Biochemist: How does a nanobody grip a surface where aromatic and methionine side chains lie among charged and polar groups? It has to cover the greasy parts without stranding the polar ones. Our target is a DUF4440 domain-containing protein from Thermosporothrix.

Target sequence: MENVATIDEQAIRSLYQQLIDAWNNGDGQAYGAVFTEDASYVDVTGTNTQGRHAISASHQHMFQTFLKGSQLVATITSIRFLRPDVALLHVLGNTLLPGQTELAPDRATMETAIAVKEQGKWLFAALQNTRIMQMPPRQ

Starting nanobody: QVQLVESGGGLVQPRGSLRLSCAASGFDVGYGLMSWYRQAPGKEREMVSTINGGGGSTNYSDSVKGRFTISRDNAKNTVYLHMNSLKPEDTAVYYCNALTYQGNPWGQGTQVTVSS

Here is the predicted structure of the unmutated complex.
């Protein structure tokens, strides 16, 4: 079998699906649970939230306020194993806000994530979410 | 839904001062990376200054450092660019931009002209 990494790749894809499910359920505790205890989360605003507990709390707040009812739409575009127990991901993401039926280009993101395997379990150690920007055209 | 409206541009003498305003709606400026950009005729749009969400740390391009100050008033949901010691090379359309969870809006721009 030439794809031994398929089991780990499947686990990482499942981990990202748990992140999506937590977002779509508005569940900050479940969202934080996909991260390592000391994980670093950098959002589209450039704010770095340190640690699983803080990541959980900040997302619970957002799911109860300006992200309430939003749906995360994401596609993993690549998984690269840097080590057998360390993976680098790129994820193309967007959101549907309540009442919207189409994805807006100005909410599109390219996300970089580092997954690590700790005691047989994959978790995200770092995630940075980058907004894909369009500069207005010249006059 | 998310919008930015700039104001405060105009014609000014060298070494003069202006304050630009960027009024936001549809999101809280405290939950956004707020930026000023400028674009002179025939030039690429360039970053001037940023103010981060959360702690509000600021950054400036080298060409404006020490002369321009970005600030934020959360109660008015507005970001300002205080421009001092203006030079003819500061002549440009100035644009406000936000990176937020709700979107990545640009304002319409406000013209700043520093007489030569």

Structural biologist: Every structure and outcome here is computed, with binding judged from modelled interfaces rather than measured. Numbering runs sequentially along each chain, not by an antibody scheme. Each mutant is built on the running best and compared with it.

Biochemist: Does Y101D make the association less stable?

Structural biologist: Yes, far less stable in the prediction. Binder Y101, in CDR3, nestles among target W23, V44, T45, M62, F66 and L67 and hydrogen-bonds to D43. The mutant has no reliable pose. Aspartate probably fills this greasy pocket poorly and repels D43.

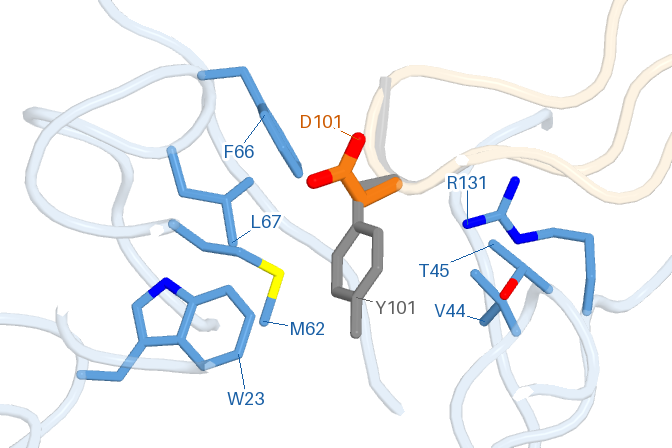
Y101D overlaid on the earlier pose near target W23, M62 and F66, with the old side chain gray, the new one orange and target residues blue. In every panel, a dashed line is a polar contact in that particular model; the description keeps to bonds found in a majority of the models.

Biochemist: Which way does V29I move binding?

Structural biologist: Neither way, as modelled. This CDR1 position makes no steady target contact with either side chain, so the extra carbon seems irrelevant. We keep valine.

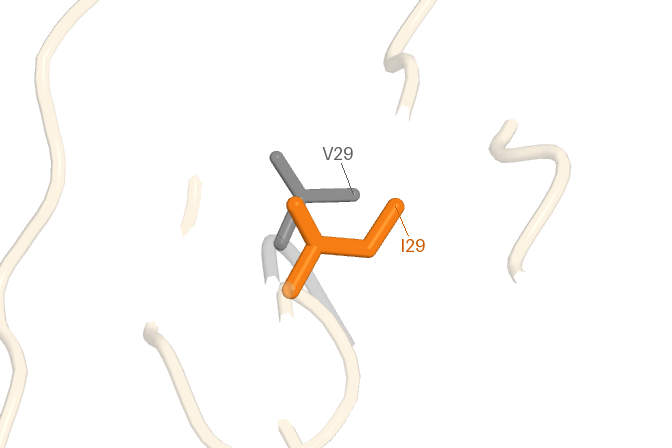
V29I, with no target residue close enough to draw.

Biochemist: Is L99R/Q102F an improvement?

Structural biologist: No, a predicted regression, with no dependable placement. In CDR3, L99 rests against target R131 and M133, and Q102 against F66. Arginine might repel R131, but the two substitutions cannot be separated.

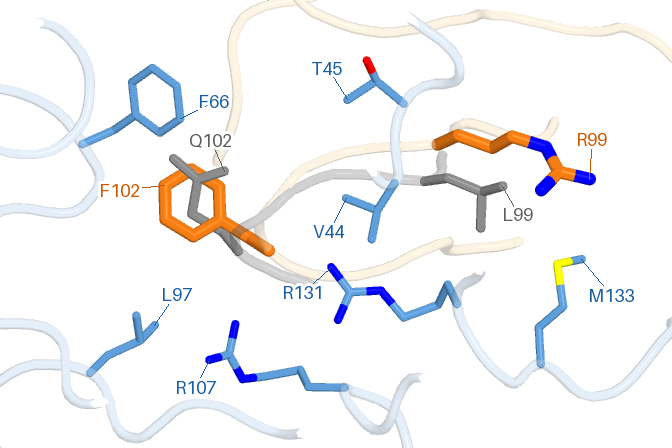
L99R/Q102F near target F66, R131 and M133.

Biochemist: What is your verdict on L33I/T100D?

Structural biologist: Unfavourable; predicted binding goes down and the pose is uncertain. L33 in CDR1 contacts target T45, while T100 in CDR3 hydrogen-bonds to R131 through its backbone. Aspartate might seem to suit that arginine, but a backbone bond needs no charge, and either substitution could be responsible.

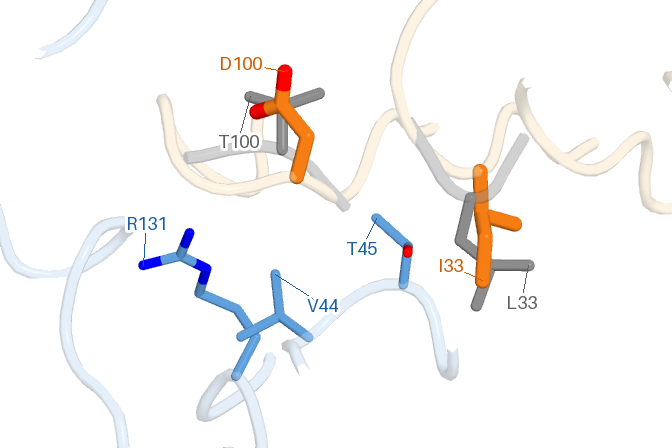
L33I/T100D near target V44, T45 and R131.

Biochemist: Does G53E weaken the association?

Structural biologist: Yes, it is predicted to, and no clear pose emerges. G53 in CDR2 only grazes target T45 and T47. Glutamate may crowd them or bring unwelcome charge near D43.

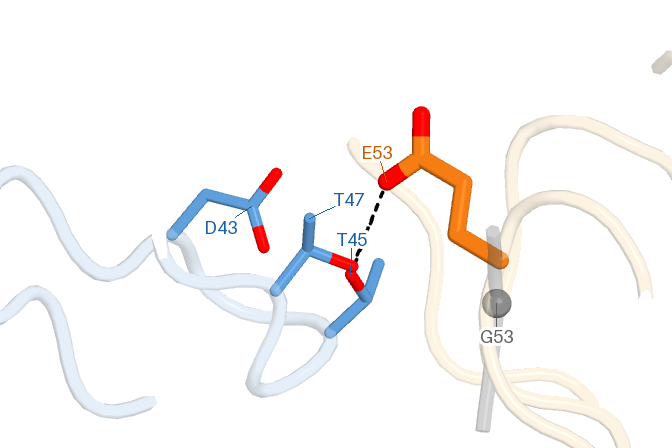
G53E near target D43, T45 and T47.

Biochemist: In which direction does Y101H take binding?

Structural biologist: Downward in the model, with no settled pose. Histidine keeps a ring but is smaller and more polar, so it probably cannot both fill the pocket and reach target D43.

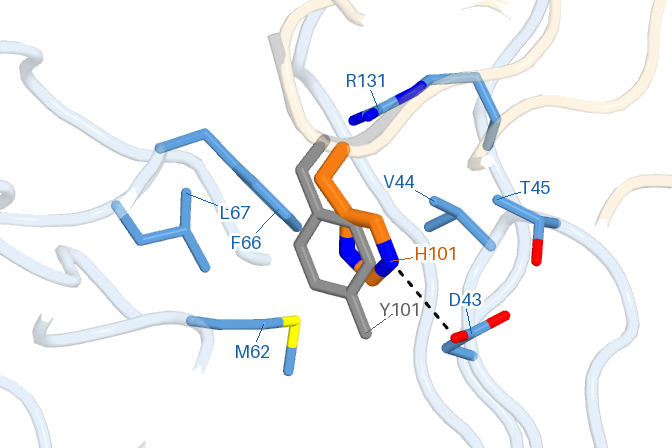
Y101H near target D43, M62 and F66.

Biochemist: Does L99Y/Y101L improve matters?

Structural biologist: No, a large regression is predicted, without a trustworthy pose. Leucine at 101 lacks the ring and hydroxyl that serve the pocket, while tyrosine at 99 adds bulk by target R131 and M133. Both could contribute.

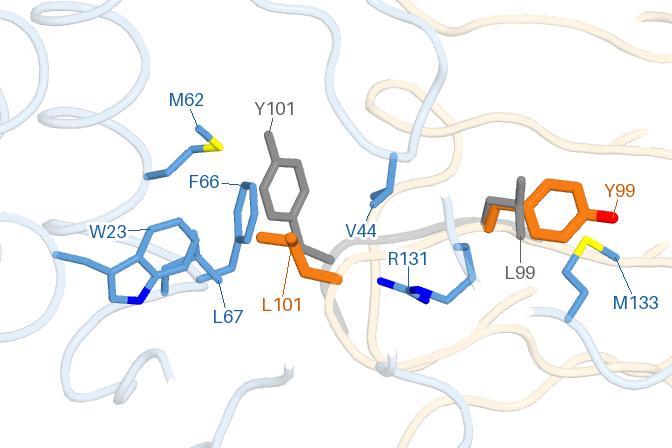
L99Y/Y101L overlaid on the earlier pose near target W23, F66 and M133.

Biochemist: How do you judge G103K?

Structural biologist: Very unfavourable; expected binding falls sharply and the placement is unresolved. G103 in CDR3 skims target D106, R107 and R131. Lysine could meet repulsion from the arginines, or the loop may need glycine's small size and flexibility.

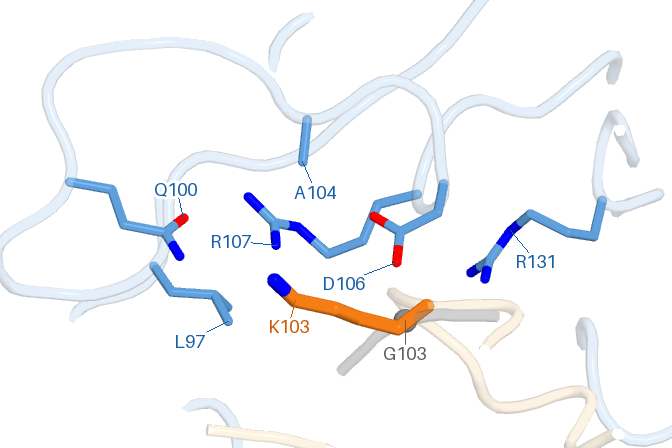
G103K overlaid on the earlier pose near target D106, R107 and R131.

Biochemist: Is the complex less stable with T100K/G103T?

Structural biologist: Yes, much less by prediction, and it has no reliable geometry. Lysine brings positive charge to the residue whose backbone bonds to target R131, and threonine replaces that same glycine. This mutant alone cannot apportion the loss.

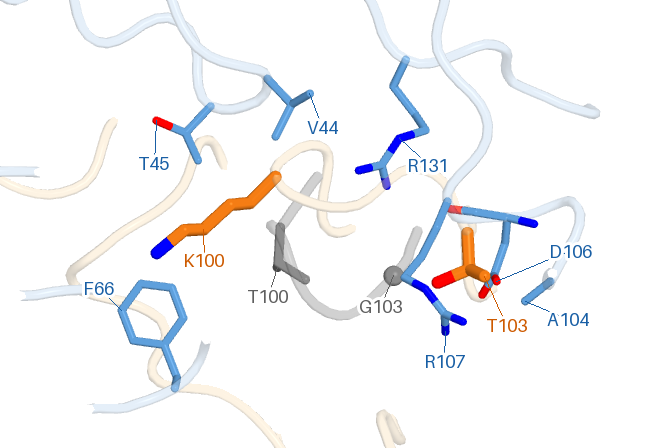
T100K/G103T overlaid on the earlier pose near target D106, R107 and R131.

Biochemist: Does G54I shift binding up or down?

Structural biologist: Predicted binding stays level. G54 in CDR2 just brushes target T47, and isoleucine makes fuller contact there, but binder Y101 loses contact with T45. These may offset each other, and the starting design remains the running best.

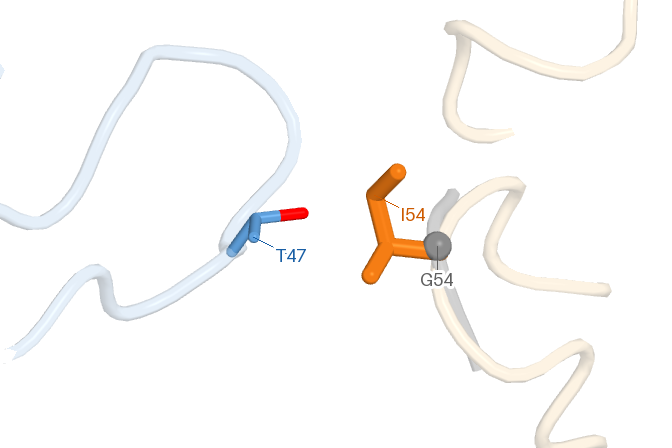
G54I beside target T47.

Biochemist: Does L33A/Q102L represent an improvement?

Structural biologist: Yes, a predicted improvement, and it becomes the running best. A33 still touches target T45, while L102 lies against L97, where glutamine had met F66. The backbones of binder G53 and G54 gain hydrogen bonds to target T45 and T47, respectively. Perhaps alanine lets CDR2 approach and leucine suits its nonpolar neighbour, but neither is tested alone.

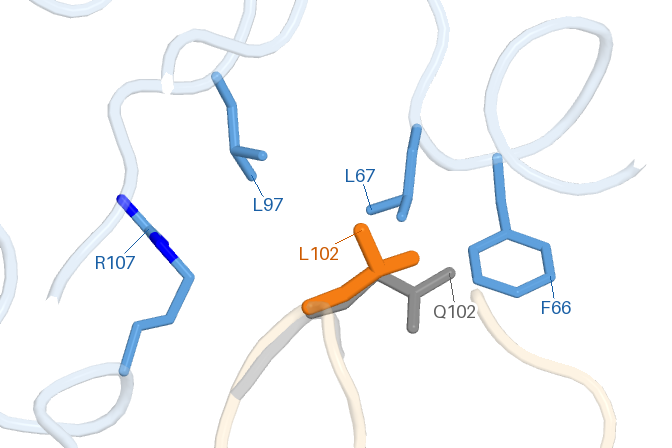
Q102L near target F66, L67 and L97.

Biochemist: And the verdict on Y101F/L102R?

Structural biologist: Strongly unfavourable; modelled binding drops and no convincing pose remains. Phenylalanine lacks the hydroxyl for target D43, and arginine puts a charge where leucine met L97, near R107. Either could be costly.

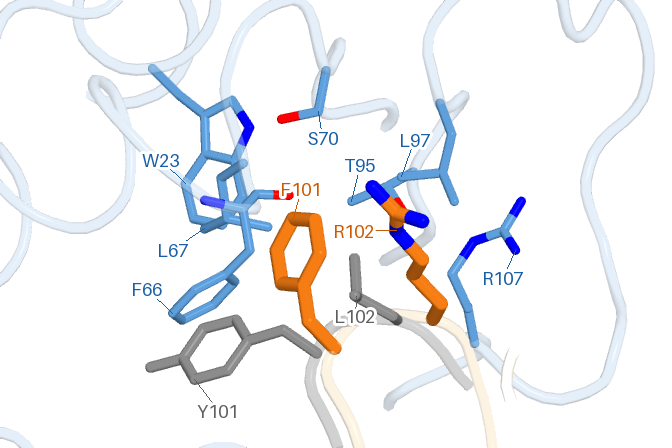
Y101F/L102R overlaid on the earlier pose near target F66, L97 and R107.

Biochemist: Does G32H destabilize the association?

Structural biologist: Yes, severely in the prediction, leaving the placement in doubt. G32 in CDR1 makes only glancing contact with target T45, and there may be no room for a ring.

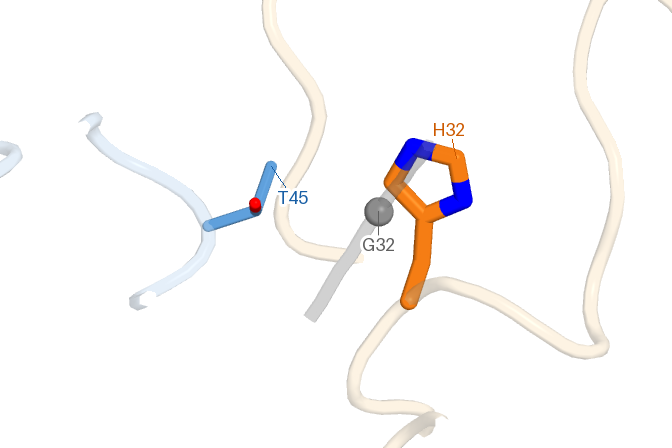
G32H beside target T45.

Biochemist: Which way does binding go with G32A?

Structural biologist: Upward, as computed, so this is the new running best. Alanine still only grazes target T45, and binder Y101 loses contact with V44, so the contacts don't explain the gain. A methyl group might steady the loop.

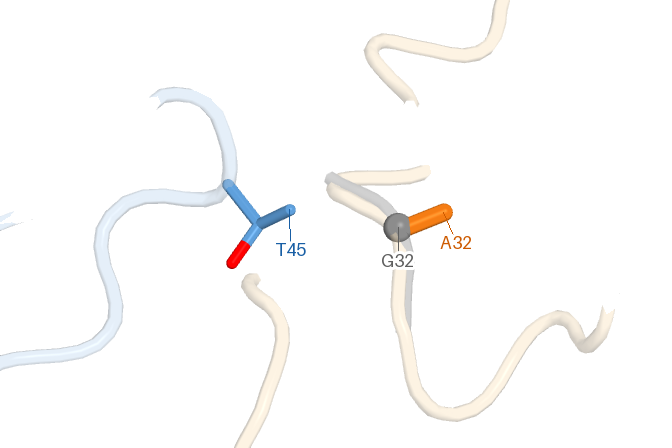
G32A beside target T45.

Biochemist: Is A32V an improvement on that?

Structural biologist: No, a large predicted regression, with no credible pose. Taken with histidine, branched valine suggests that this spot by target T45 accepts little more than a methyl. Alanine stays.

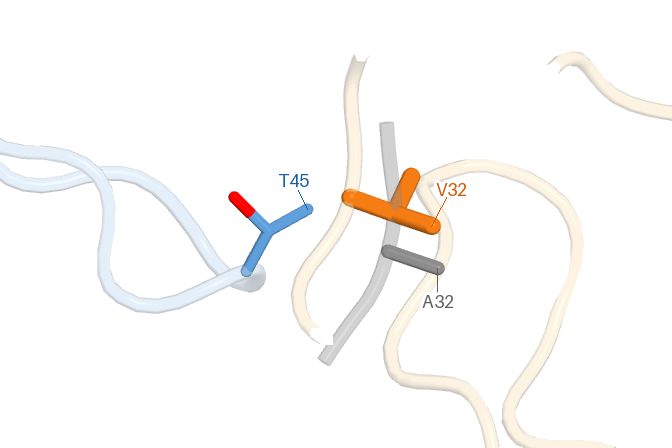
A32V beside target T45.

Biochemist: What verdict does N104T get?

Structural biologist: Favourable; predicted binding goes up, and we carry it forward. In the running best, CDR3's N104 touches target D106 and hydrogen-bonds to it through the binder backbone. Threonine keeps that and adds hydrogen bonds to D106's backbone and to R131, plausibly because its hydroxyl can both donate and accept. Binder N52 also gains contact with target G46.

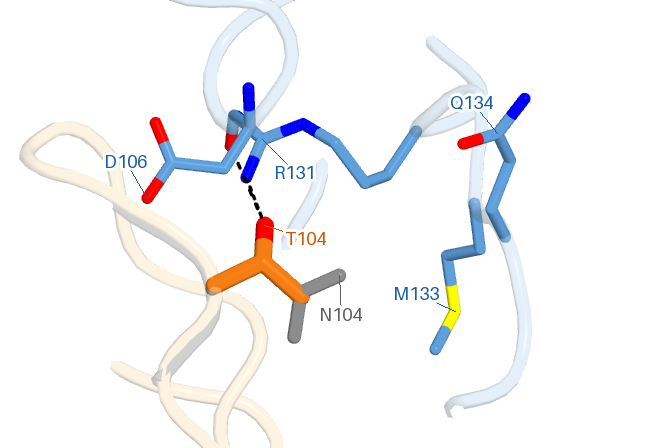
N104T near target D106, R131 and M133.

Biochemist: Does G103T make this complex less stable?

Structural biologist: Yes, far less in the model, and its pose is indeterminate. Neutral threonine does badly by target D106, R107 and R131, as lysine did, which points to size or backbone geometry more than charge.

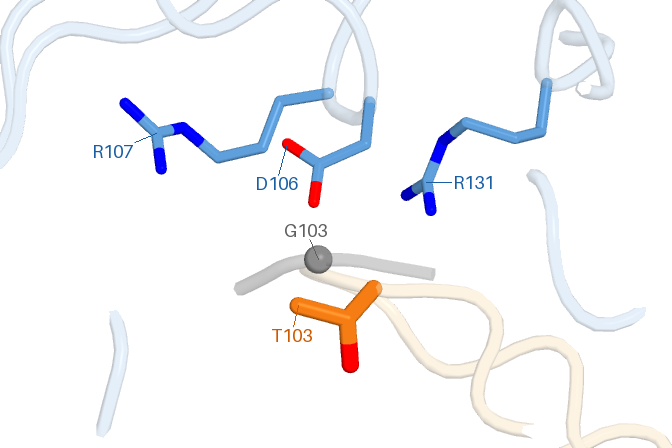
G103T near target D106, R107 and R131.

Biochemist: What direction does binding take with Y101F alone?

Structural biologist: Downward, by prediction. Phenylalanine stays in the pocket and picks up target V44, but loses the W23 contact and the hydrogen bond to D43. Binder L99 also parts from M133. The hydroxyl evidently matters beyond the ring, so tyrosine stays.

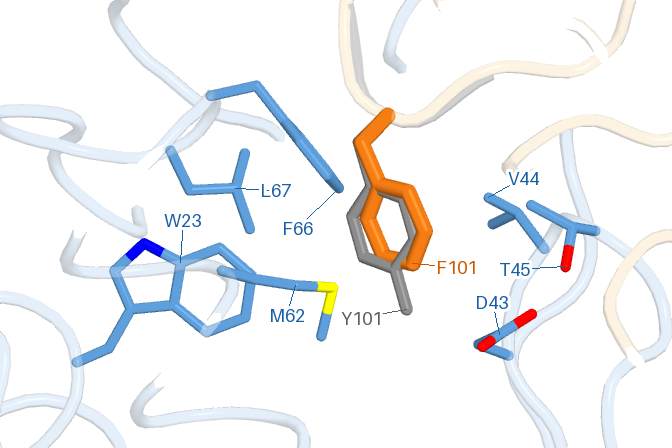
Y101F near target W23, D43 and F66.

Biochemist: Which design is best overall?

Structural biologist: The one carrying G32A/L33A/Q102L/N104T. It is predicted to bind far better than the start, with a confidently modelled interface.

Final nanobody: QVQLVESGGGLVQPRGSLRLSCAASGFDVGYAAMSWYRQAPGKEREMVSTINGGGGSTNYSDSVKGRFTISRDNAKNTVYLHMNSLKPEDTAVYYCNALTYLGTPWGQGTQVTVSS

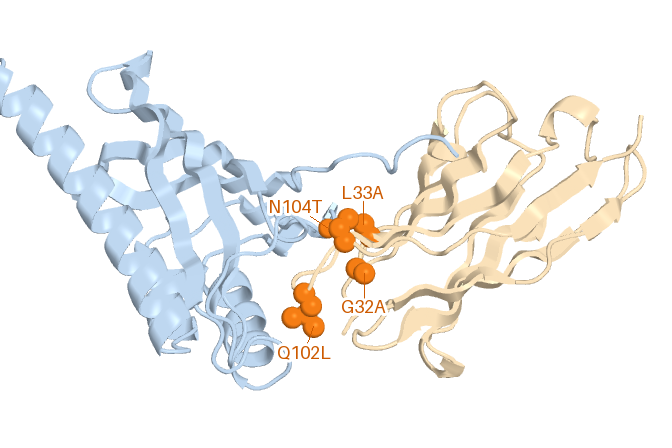
The final complex, with the target pale blue, the binder pale orange and side chains that differ from the start as orange spheres.

Biochemist: So what does this target want from a binder?

Structural biologist: The predictions favor tyrosine at binder 101, its ring among target W23, M62, F66 and L67 and its hydroxyl bonded to D43. Around it, they favor glycine at 103 and threonine at 104 to hydrogen-bond with target D106 and R131, with L99 and the T100 backbone also meeting R131. Near target T45 they favor small residues, alanine at 32 and glycine at 53. Alanine at 33 and a nonpolar leucine at 102, against target L97, are supported only as a pair.

Other contacts persist without being tested: binder Y31 with target H61 and F66, framework Y37, R45 and W106 over target M135 and P136, and binder E44's salt bridge to target R138. The predictions argue against replacing Y101 or G103, going beyond alanine at 32, or putting glutamate at 53. Every mutant that adds a charged residue is also predicted to bind worse, though charge itself may not always be the cause.